The target was a DUF302 domain-containing protein.

Target sequence: MKYGILKETEYEFEEAIIKLNAELQKEGFGILMRIDLDEKFKAKLGIDFKKYTILGACNPKNAHKAILAEENVGLFLPCNVIVYEKGEKTVVAAIKPTIAMSSTENDAVYEIAKEIEESLKRAINSL

Starting nanobody (VHH), numbered sequentially along the chain: QVQLQESGGGLVQAGGSLRLSCAASGTILSRMFVGWYRQAPGKERELVAGILSSGSTFYADSVKSRFTISRDNAKNTVYLQMNSLKPEDTAVYYCAAFHRKNLDTQYWGQGTQVTVSS

The two are predicted to dock like this:
Amino acid sequence: MKYGILKETEYEFEEAIIKLNAELQKEGFGILMRIDLDEKFKAKLGIDFKKYTILGACNPKNAHKAILAEENVGLFLPCNVIVYEKGEKTVVAAIKPTIAMSSTENDAVYEIAKEIEESLKRAINSL
Amino acid sequence: QVQLQESGGGLVQAGGSLRLSCAASGTILSRMFVGWYRQAPGKERELVAGILSSGSTFYADSVKSRFTISRDNAKNTVYLQMNSLKPEDTAVYYCAAFHRKNLDTQYWGQGTQVTVSS
């Protein structure tokens, strides 16, 4: 996928989130935000939807460096990681920071985005 | 204030069994994810077993079928039954708990040593 790092797992939905959190922590990320879209769709629209969660993952060291290089980069933070059910599998996908932040046209931001992206790749591939 | 306290570690010969306990105060473990993690010297901490607030359980491949996680709601305690222990299971074992909706806030115990001699 051009804009994300994706892995299909055999884990149950909440198990996948817990294991993802553990792998992200090894890379210095914390999950700062969690939005359960299926719950929001039920509460706001009365619609049943497959389990689909958006997580906001942040490595504070890299976020700090990125904001110092480009004040408006906060528009792309934290890094979104999605988790959703697909049949009997659970899919995990993280945004590619090099794609998301490319519009800044800032070389210093791009180098930081590469570092973040490699960390996300390691975390997701370890699931 | 939330406190988690592990107990039940010790020295055991290969093939033996131990039961670890994680008792909590200041929170209700049945409303949280509770996991057992282990860290051997020079290694990264790894999740070995988890129990969700729903009661669903899961295990690392390395301990599957040998370890069993369980919860006693009346005692506000989570257990790890470890059977058929191997020298590779030697580590400090930690319990950790956090709420499903707040993954940023995690509560950790101090750890209990498990040593499996050959």
């Amino acid at each position: 996928m051009k804009y994300g790092i994706l892995k299909e797992t055999e884990y149950e939905f909440e198990e996948a989130i817990i294991k993802l959190n553990a792998e992200l922590q090894k890379e210095g990320f914390g999950i700062l935000m969690r939005i359960d879209l299926d719950e929001k769709f039920k509460a706001k629209l009365g619609i049943d939807f497959k389990k689909y969660t958006i997580l906001g993952a942040c490595n504070p060291k890299n976020a700090h460096k990125a904001i110092l290089a480009e004040e408006n980069v906060g528009l792309f933070l934290p890094c979104n990681v999605i988790v959703y059910e697909k049949g009997e599998k659970t899919v995990v996908a993280a945004i590619k920071p090099t794609i998301a932040m490319s519009s800044t046209e800032n070389d210093a931001v791009y180098e930081i985005a590469k570092e973040i992206e490699e960390s996300l790749k390691r975390a997701i591939n370890s699931l | 204030q939330v406190q988690l306290q592990e107990s039940g570690g010790g020295l055991v010969q290969a093939g033996g069994s131990l039961r670890l306990s994680c008792a909590a105060s200041g929170t209700i473990l049945s409303r949280m994810f509770v996991g057992w993690y282990r860290q051997a010297p020079g290694k990264e901490r790894e999740l070995v077993a988890g129990i969700l607030s729903s009661g669903s359980t899961f295990y690392a491949d390395s301990v599957k079928s040998r370890f069993t996680i369980s919860r006693d709601n009346a005692k506000n305690t989570v257990y790890l039954q470890m059977n058929s222990l191997k020298p590779e299971d030697t580590a400090v074992y930690y319990c950790a708990a956090f709420h499903r909706k707040n993954l940023d806030t995690q509560y950790w115990g101090q750890g209990t040593q498990v040593t499996v001699s050959s």

Every structure and outcome described here was computed, and no binding was measured.

The first trial made the substitution K101R in CDR3, where the binder's Lys101 formed salt bridges with the target's Asp36 and Glu39. The variant underperformed the starting design in silico by a wide margin, so that design remained the reference. No reliable binding pose emerged. Arginine preserves the positive charge, and the original contacts did not explain the loss.

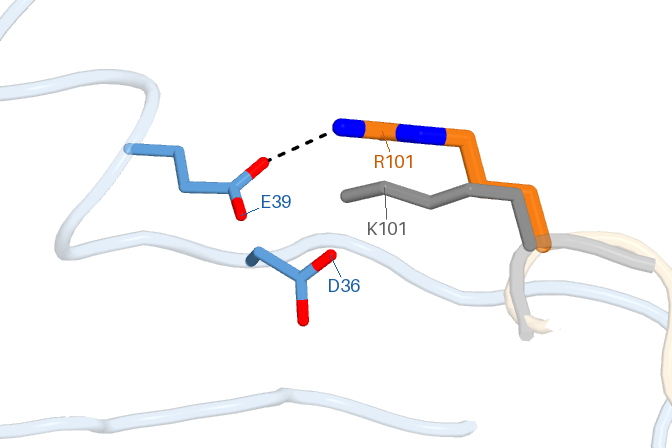
K101R beside the target's Asp36 and Glu39, with the old side chain in gray, the new one in orange and target residues in blue. Each close-up shows one of several predicted models, with close polar atoms joined by dashes; the discussion ignores those that don't recur across predictions.

Trial 2 introduced L52F in CDR2, replacing a leucine that rested against the target's helical Glu14. In silico, it greatly underperformed the reference and could not be placed on the target with confidence. A rigid aromatic ring may have been too bulky for the space that leucine filled.

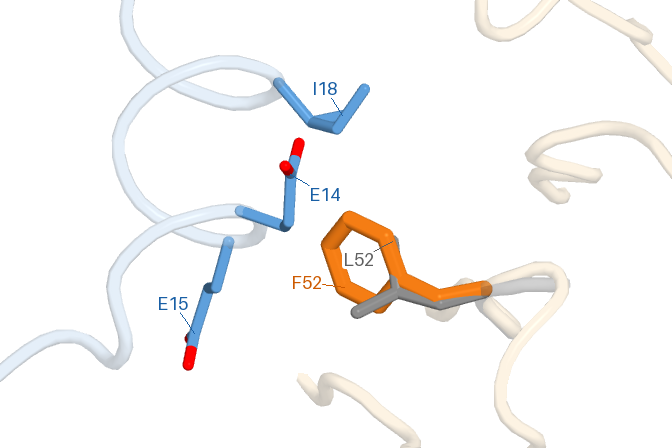
L52F overlaid on the earlier pose, with the target's Glu14, Glu15 and Ile18.

Trial 3 tested F58N at a CDR2 phenylalanine that lay across the target's Glu15, Ile18 and Lys19. Severe underperformance followed in silico, with no dependable pose. A small, polar asparagine probably could not cover Ile18 and the neighboring side-chain carbons as the ring had.

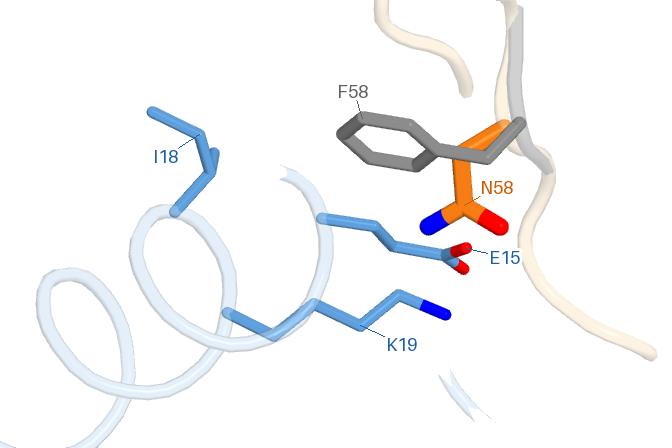
F58N overlaid on the earlier pose, with the target's Glu15, Ile18 and Lys19.

Trial 4 combined F58D, at the same ring, with R100L in CDR3. The binder's Arg100 leaned on the target's Glu14 and formed salt bridges with Glu14, Asp36 and Glu39. It also made a backbone hydrogen bond to the target's Arg34, whose like charge lay close by. The pair heavily underperformed in silico, leaving the pose uncertain. Loss of the ring could have sufficed, although leucine was also an unlikely partner for such charged surroundings.

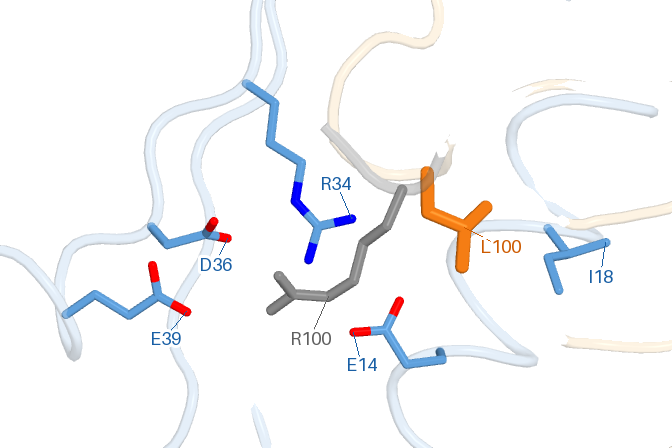
R100L among the target's Glu14, Arg34, Asp36 and Glu39.

In trial 5, F33W, L52N and R100Y were made together. The binder's Phe33, in CDR1, touched the target's Ile18, while Leu52 and Arg100 both met its Glu14. This variant underperformed badly in silico and had no trustworthy pose. Crowding by the new rings or loss of leucine's packing might have been responsible.

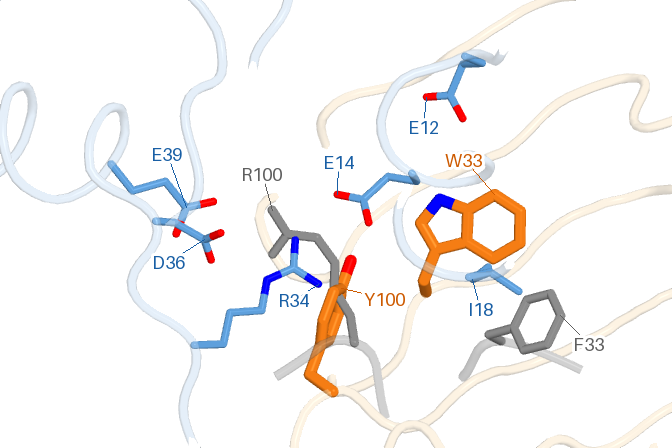
R100Y and F33W near the target's Glu14, Ile18, Arg34, Asp36 and Glu39.

Trial 6 paired L52Y, at the contact with the target's Glu14, with D104M. The binder's Asp104, in CDR3, lay along a target strand, hydrogen bonding backbone to backbone with Ile31 and packing against Leu32. The outcome was marked underperformance in silico, without a credible pose. This agreed with the earlier result for a ring at position 52, though methionine's share was unknown.

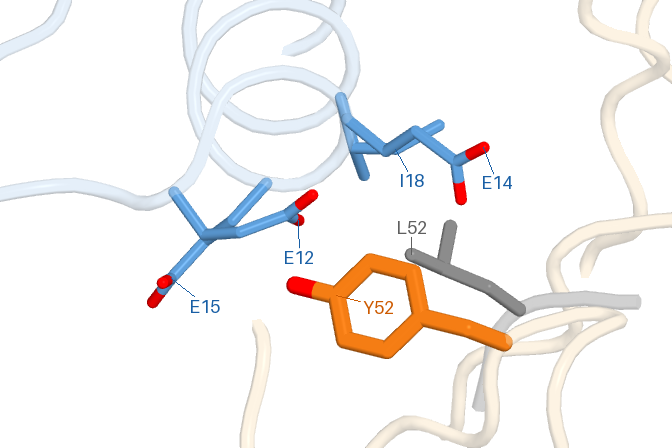
L52Y beside the target's Glu12, Glu14, Glu15 and Ile18.

Trial 7 made F58Y and Q106L, altering the binder's ring on the target helix and a CDR3 glutamine that hydrogen bonded to the target's Gln25. Together they underperformed the reference substantially in silico, and the pose was unresolved. Leucine could not supply that side-chain hydrogen bond, and tyrosine's hydroxyl may have fitted poorly.

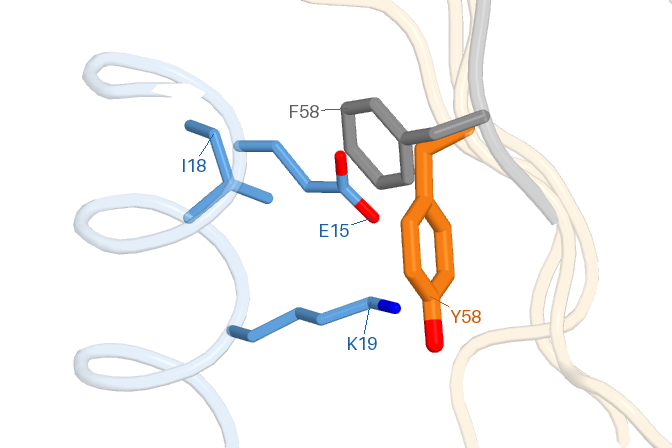
F58Y overlaid on the earlier pose, with the target's Glu15, Ile18 and Lys19.

F58K and D104L made up trial 8, changing the binder's contacts with the target helix around Ile18 and with the strand at Ile31 and Leu32. The variant greatly underperformed in silico, with no convincing placement. Lysine could in principle pair with the target's Glu15, but it probably made a poor replacement for a flat hydrophobic surface. The effect of leucine was not isolated.

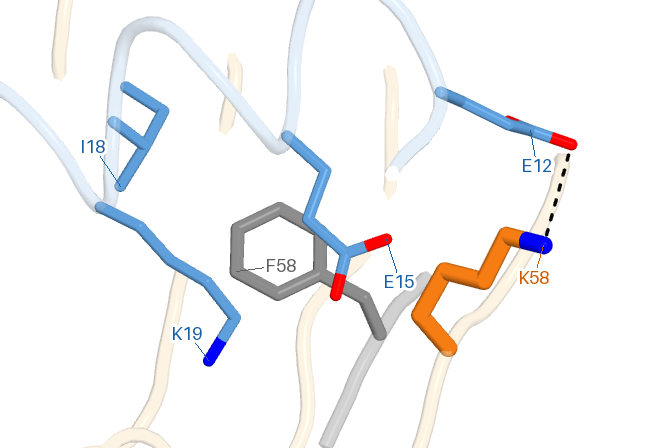
F58K near the target's Glu12, Glu15, Ile18 and Lys19.

Trial 9 applied R100W and K101H to the binder residues that formed salt bridges with the target's Asp36 and Glu39. In silico the pair underperformed by a large margin, and no pose was well supported. Histidine is mostly neutral at physiological pH, so this stretch of the loop probably lost its attraction to the acidic patch while gaining bulk.

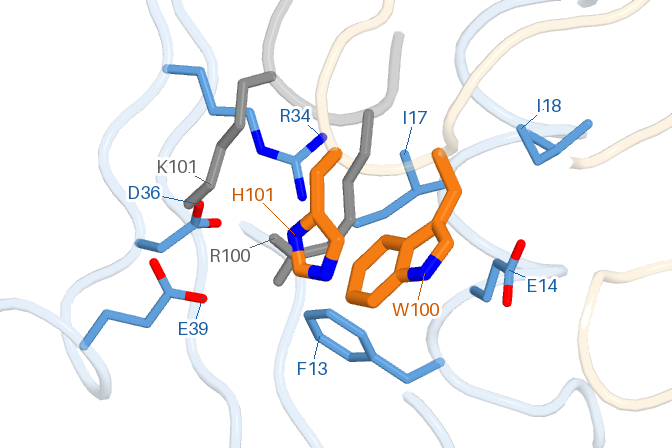
R100W and K101H near the target's Glu14, Arg34, Asp36 and Glu39.

Trial 10 brought together S56R, R100Q and K101R. The binder's Ser56, in CDR2, only grazed the target's loop residue Glu12, while Arg100 and Lys101 faced the acidic patch. This variant outperformed the reference in silico and replaced it. Arg56 packed against the target's Glu12 and formed a salt bridge with Glu15. Gln100 retained only the backbone hydrogen bond to the target's Arg34, and Arg101 bridged to Asp36 and Glu39 despite lying near Arg34. The binder's Leu47 also came to rest on the target's Ala22.

Since K101R alone had been harmful in the model, its effect evidently depended on context. Removing the adjacent arginine may have eased crowding of positive charge, and Arg56 may have added an anchor, but no substitution could be credited individually.

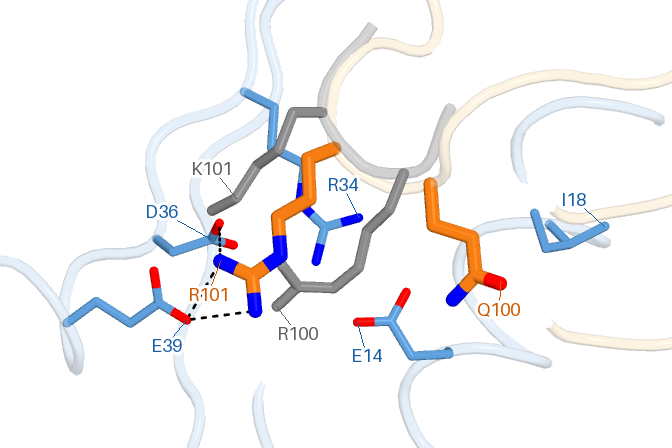
R100Q and K101R among the target's Glu14, Arg34, Asp36 and Glu39.

Trial 11 added H99Y and T105N at CDR3 positions with no persistent target contact. The result outperformed the reference in silico, and both substitutions were carried forward. Neither new residue engaged the target steadily, so contacts did not explain the gain. An effect on loop shape was possible.

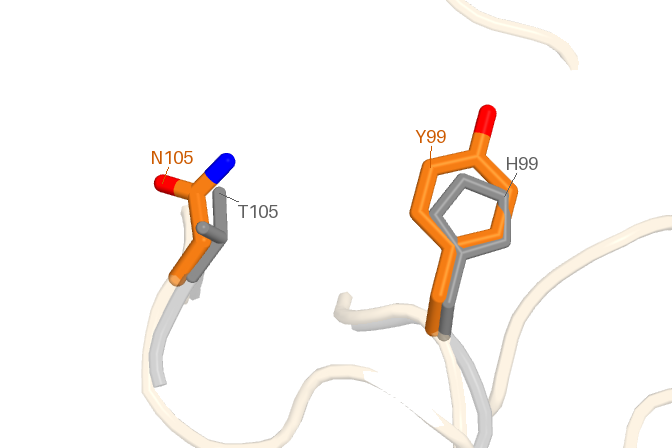
H99Y and T105N, with no target residue close enough to draw.

Trial 12 combined L52F, F58L and L103I. The original binder residues packed, respectively, against the target's Glu14, its helix around Ile18 and its strand residue Ile31. Although every side chain stayed hydrophobic, the variant severely underperformed in silico and lacked a reliable pose. Shape probably mattered as well as hydrophobicity, but L52F had already been damaging alone, so the other substitutions could not be judged.

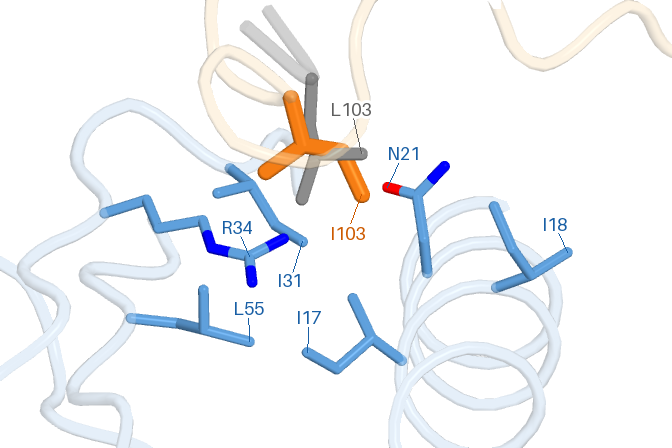
L103I near the target's Ile17, Ile18, Asn21, Ile31 and Leu55.

In trial 13, I28T replaced a CDR1 isoleucine that had no lasting contact with the target. It roughly matched the reference in silico and was not retained. Thr28 likewise made no steady contact, which probably accounted for the tolerance. A hydrogen bond appeared between the binder's Gln100 and the target's Glu14 without evident benefit.

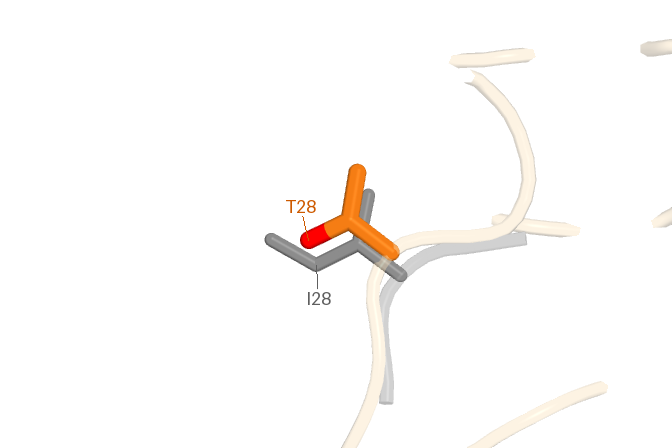
I28T, with no target residue within drawing range.

Trial 14 joined F58Y, over the target's Ile18, to D104I, alongside its Ile31 and Leu32. Once modelled, the pair underperformed sharply in silico, with an uncertain pose. Backbone hydrogen bonding needs no particular side chain, but a branched isoleucine might have disturbed the loop's geometry. The tyrosine was an equally possible cause.

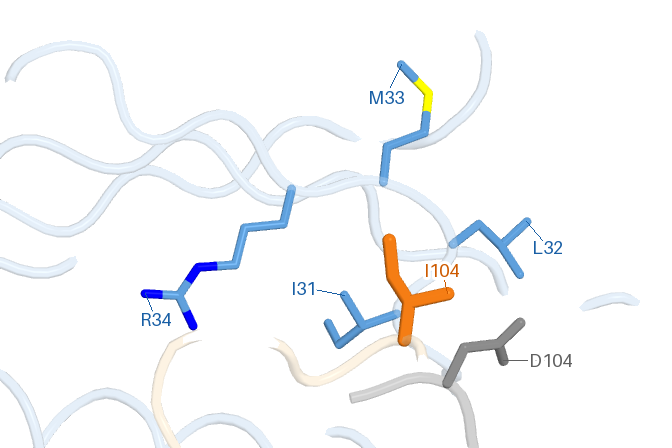
D104I beside the target's Ile31, Leu32, Met33 and Arg34.

Trial 15 tested Q100E, where the binder's glutamine made a backbone hydrogen bond to the target's Arg34. Performance in silico was about level with the reference, which stayed in place. Glu100 preserved the bond, and the binder's Arg101 lay close to the like charge of Arg34. A backbone contact would plausibly tolerate either of these similarly shaped polar side chains.

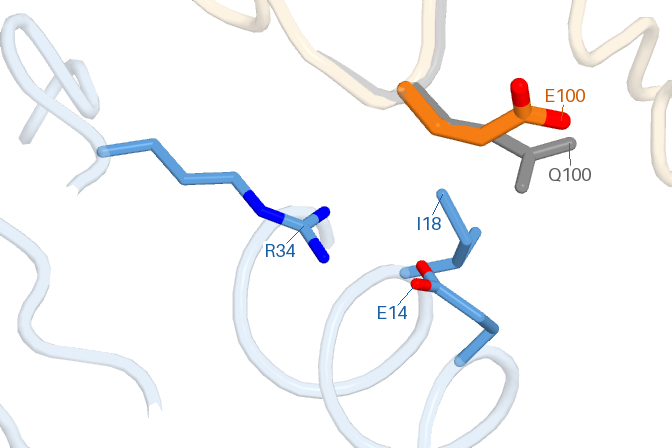
Q100E near the target's Glu14, Ile18 and Arg34.

Trial 16 made F33V and F98R, exchanging the CDR1 and CDR3 rings that pressed on the target's Ile18. The variant underperformed by a wide margin in silico, and its placement was unreliable. Shrinking one side chain and charging the other probably dismantled the hydrophobic cover over Ile18, though their effects were not separated.

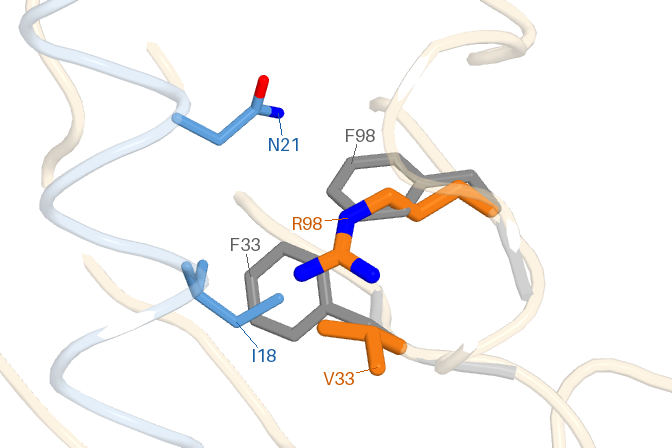
F98R and F33V overlaid on the earlier pose, with the target's Ile18 and Asn21.

In trial 17, N102D altered a CDR3 asparagine with no regular target contact. It outperformed the reference in silico and became the new reference. Asp102 formed no steady contact either, leaving the gain unexplained by the interface. Its negative charge might have helped organize the loop beside the binder's Arg101.

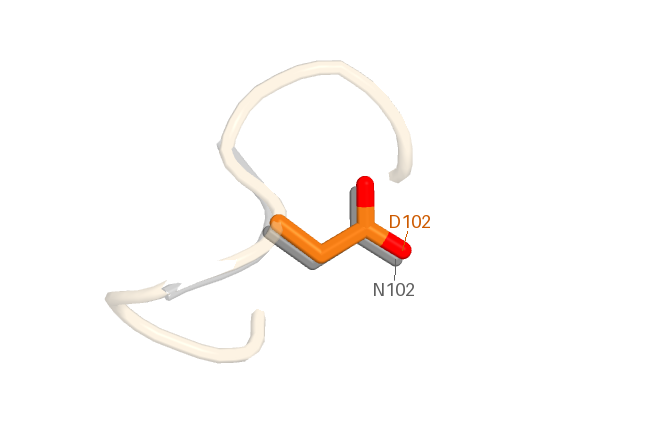
N102D, with no target residue near enough to show.

Trial 18 introduced Y59W at a CDR2 tyrosine that only brushed the target's Lys19. The variant ran about even with the reference in silico and was not adopted. Trp59 made a backbone hydrogen bond to Lys19, but its larger ring apparently contributed little.

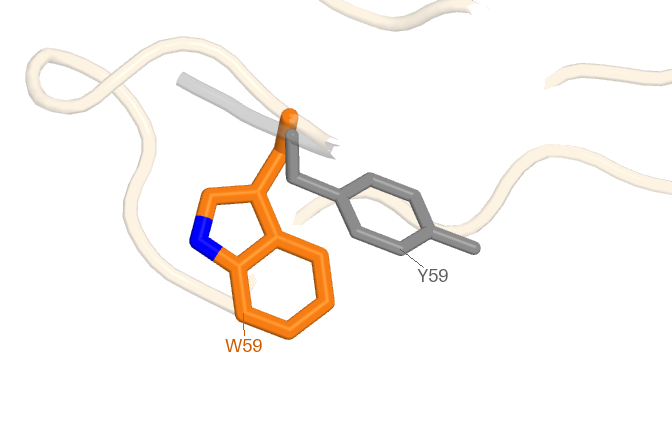
Y59W, with no target residue drawn at this distance.

The best design came from trial 17 and carried S56R, H99Y, R100Q, K101R, N102D and T105N. It far outperformed the starting design in silico, and its interface was predicted with confidence.

Final sequence: QVQLQESGGGLVQAGGSLRLSCAASGTILSRMFVGWYRQAPGKERELVAGILSSGRTFYADSVKSRFTISRDNAKNTVYLQMNSLKPEDTAVYYCAAFYQRDLDNQYWGQGTQVTVSS

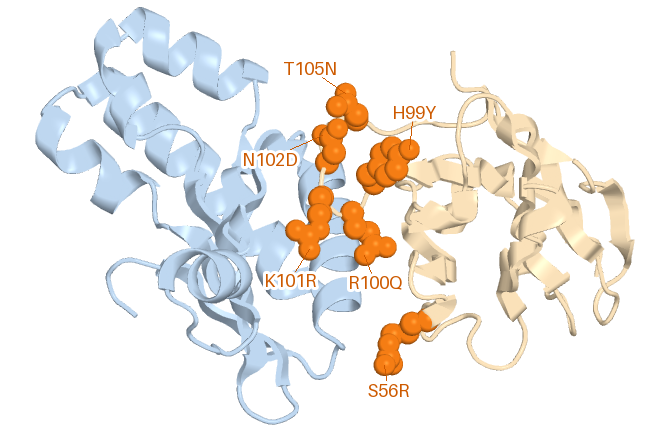
The final complex, with the target in pale blue, the binder in pale orange and side chains that differ from the start as orange spheres.

Overall, the predictions favored a hydrophobic cover over the target's Ile18, supplied by the binder's Phe33, Phe58 and Phe98, with Leu52 beside the target's Glu14. Along the target strand, the binder's Leu103 packed against Ile31 and Asp104 paired with its backbone. The binder's Gln106 hydrogen bonded to the target's Gln25, and its framework Glu44 rested against the target's Lys26.

Around this core, the favored binder had Arg101 facing the target's Asp36 and Glu39, glutamine or glutamate at position 100 near the target's Arg34, and Arg56 against the target's Glu12. The salt bridge from Arg56 to Glu15 did not persist in the final model. Tyr99, Asp102 and Asn105 were favored in CDR3 without steady target contacts.

The predictions disfavored a ring at binder position 52, asparagine at 58, and arginine at 101 in the otherwise unchanged starting design. Other replacements of Phe58, replacements of Phe33, Phe98, Leu103 or Gln106, and hydrophobic or aromatic residues at 100 or 104 appeared only in combinations that underperformed, so the case for avoiding each was less direct.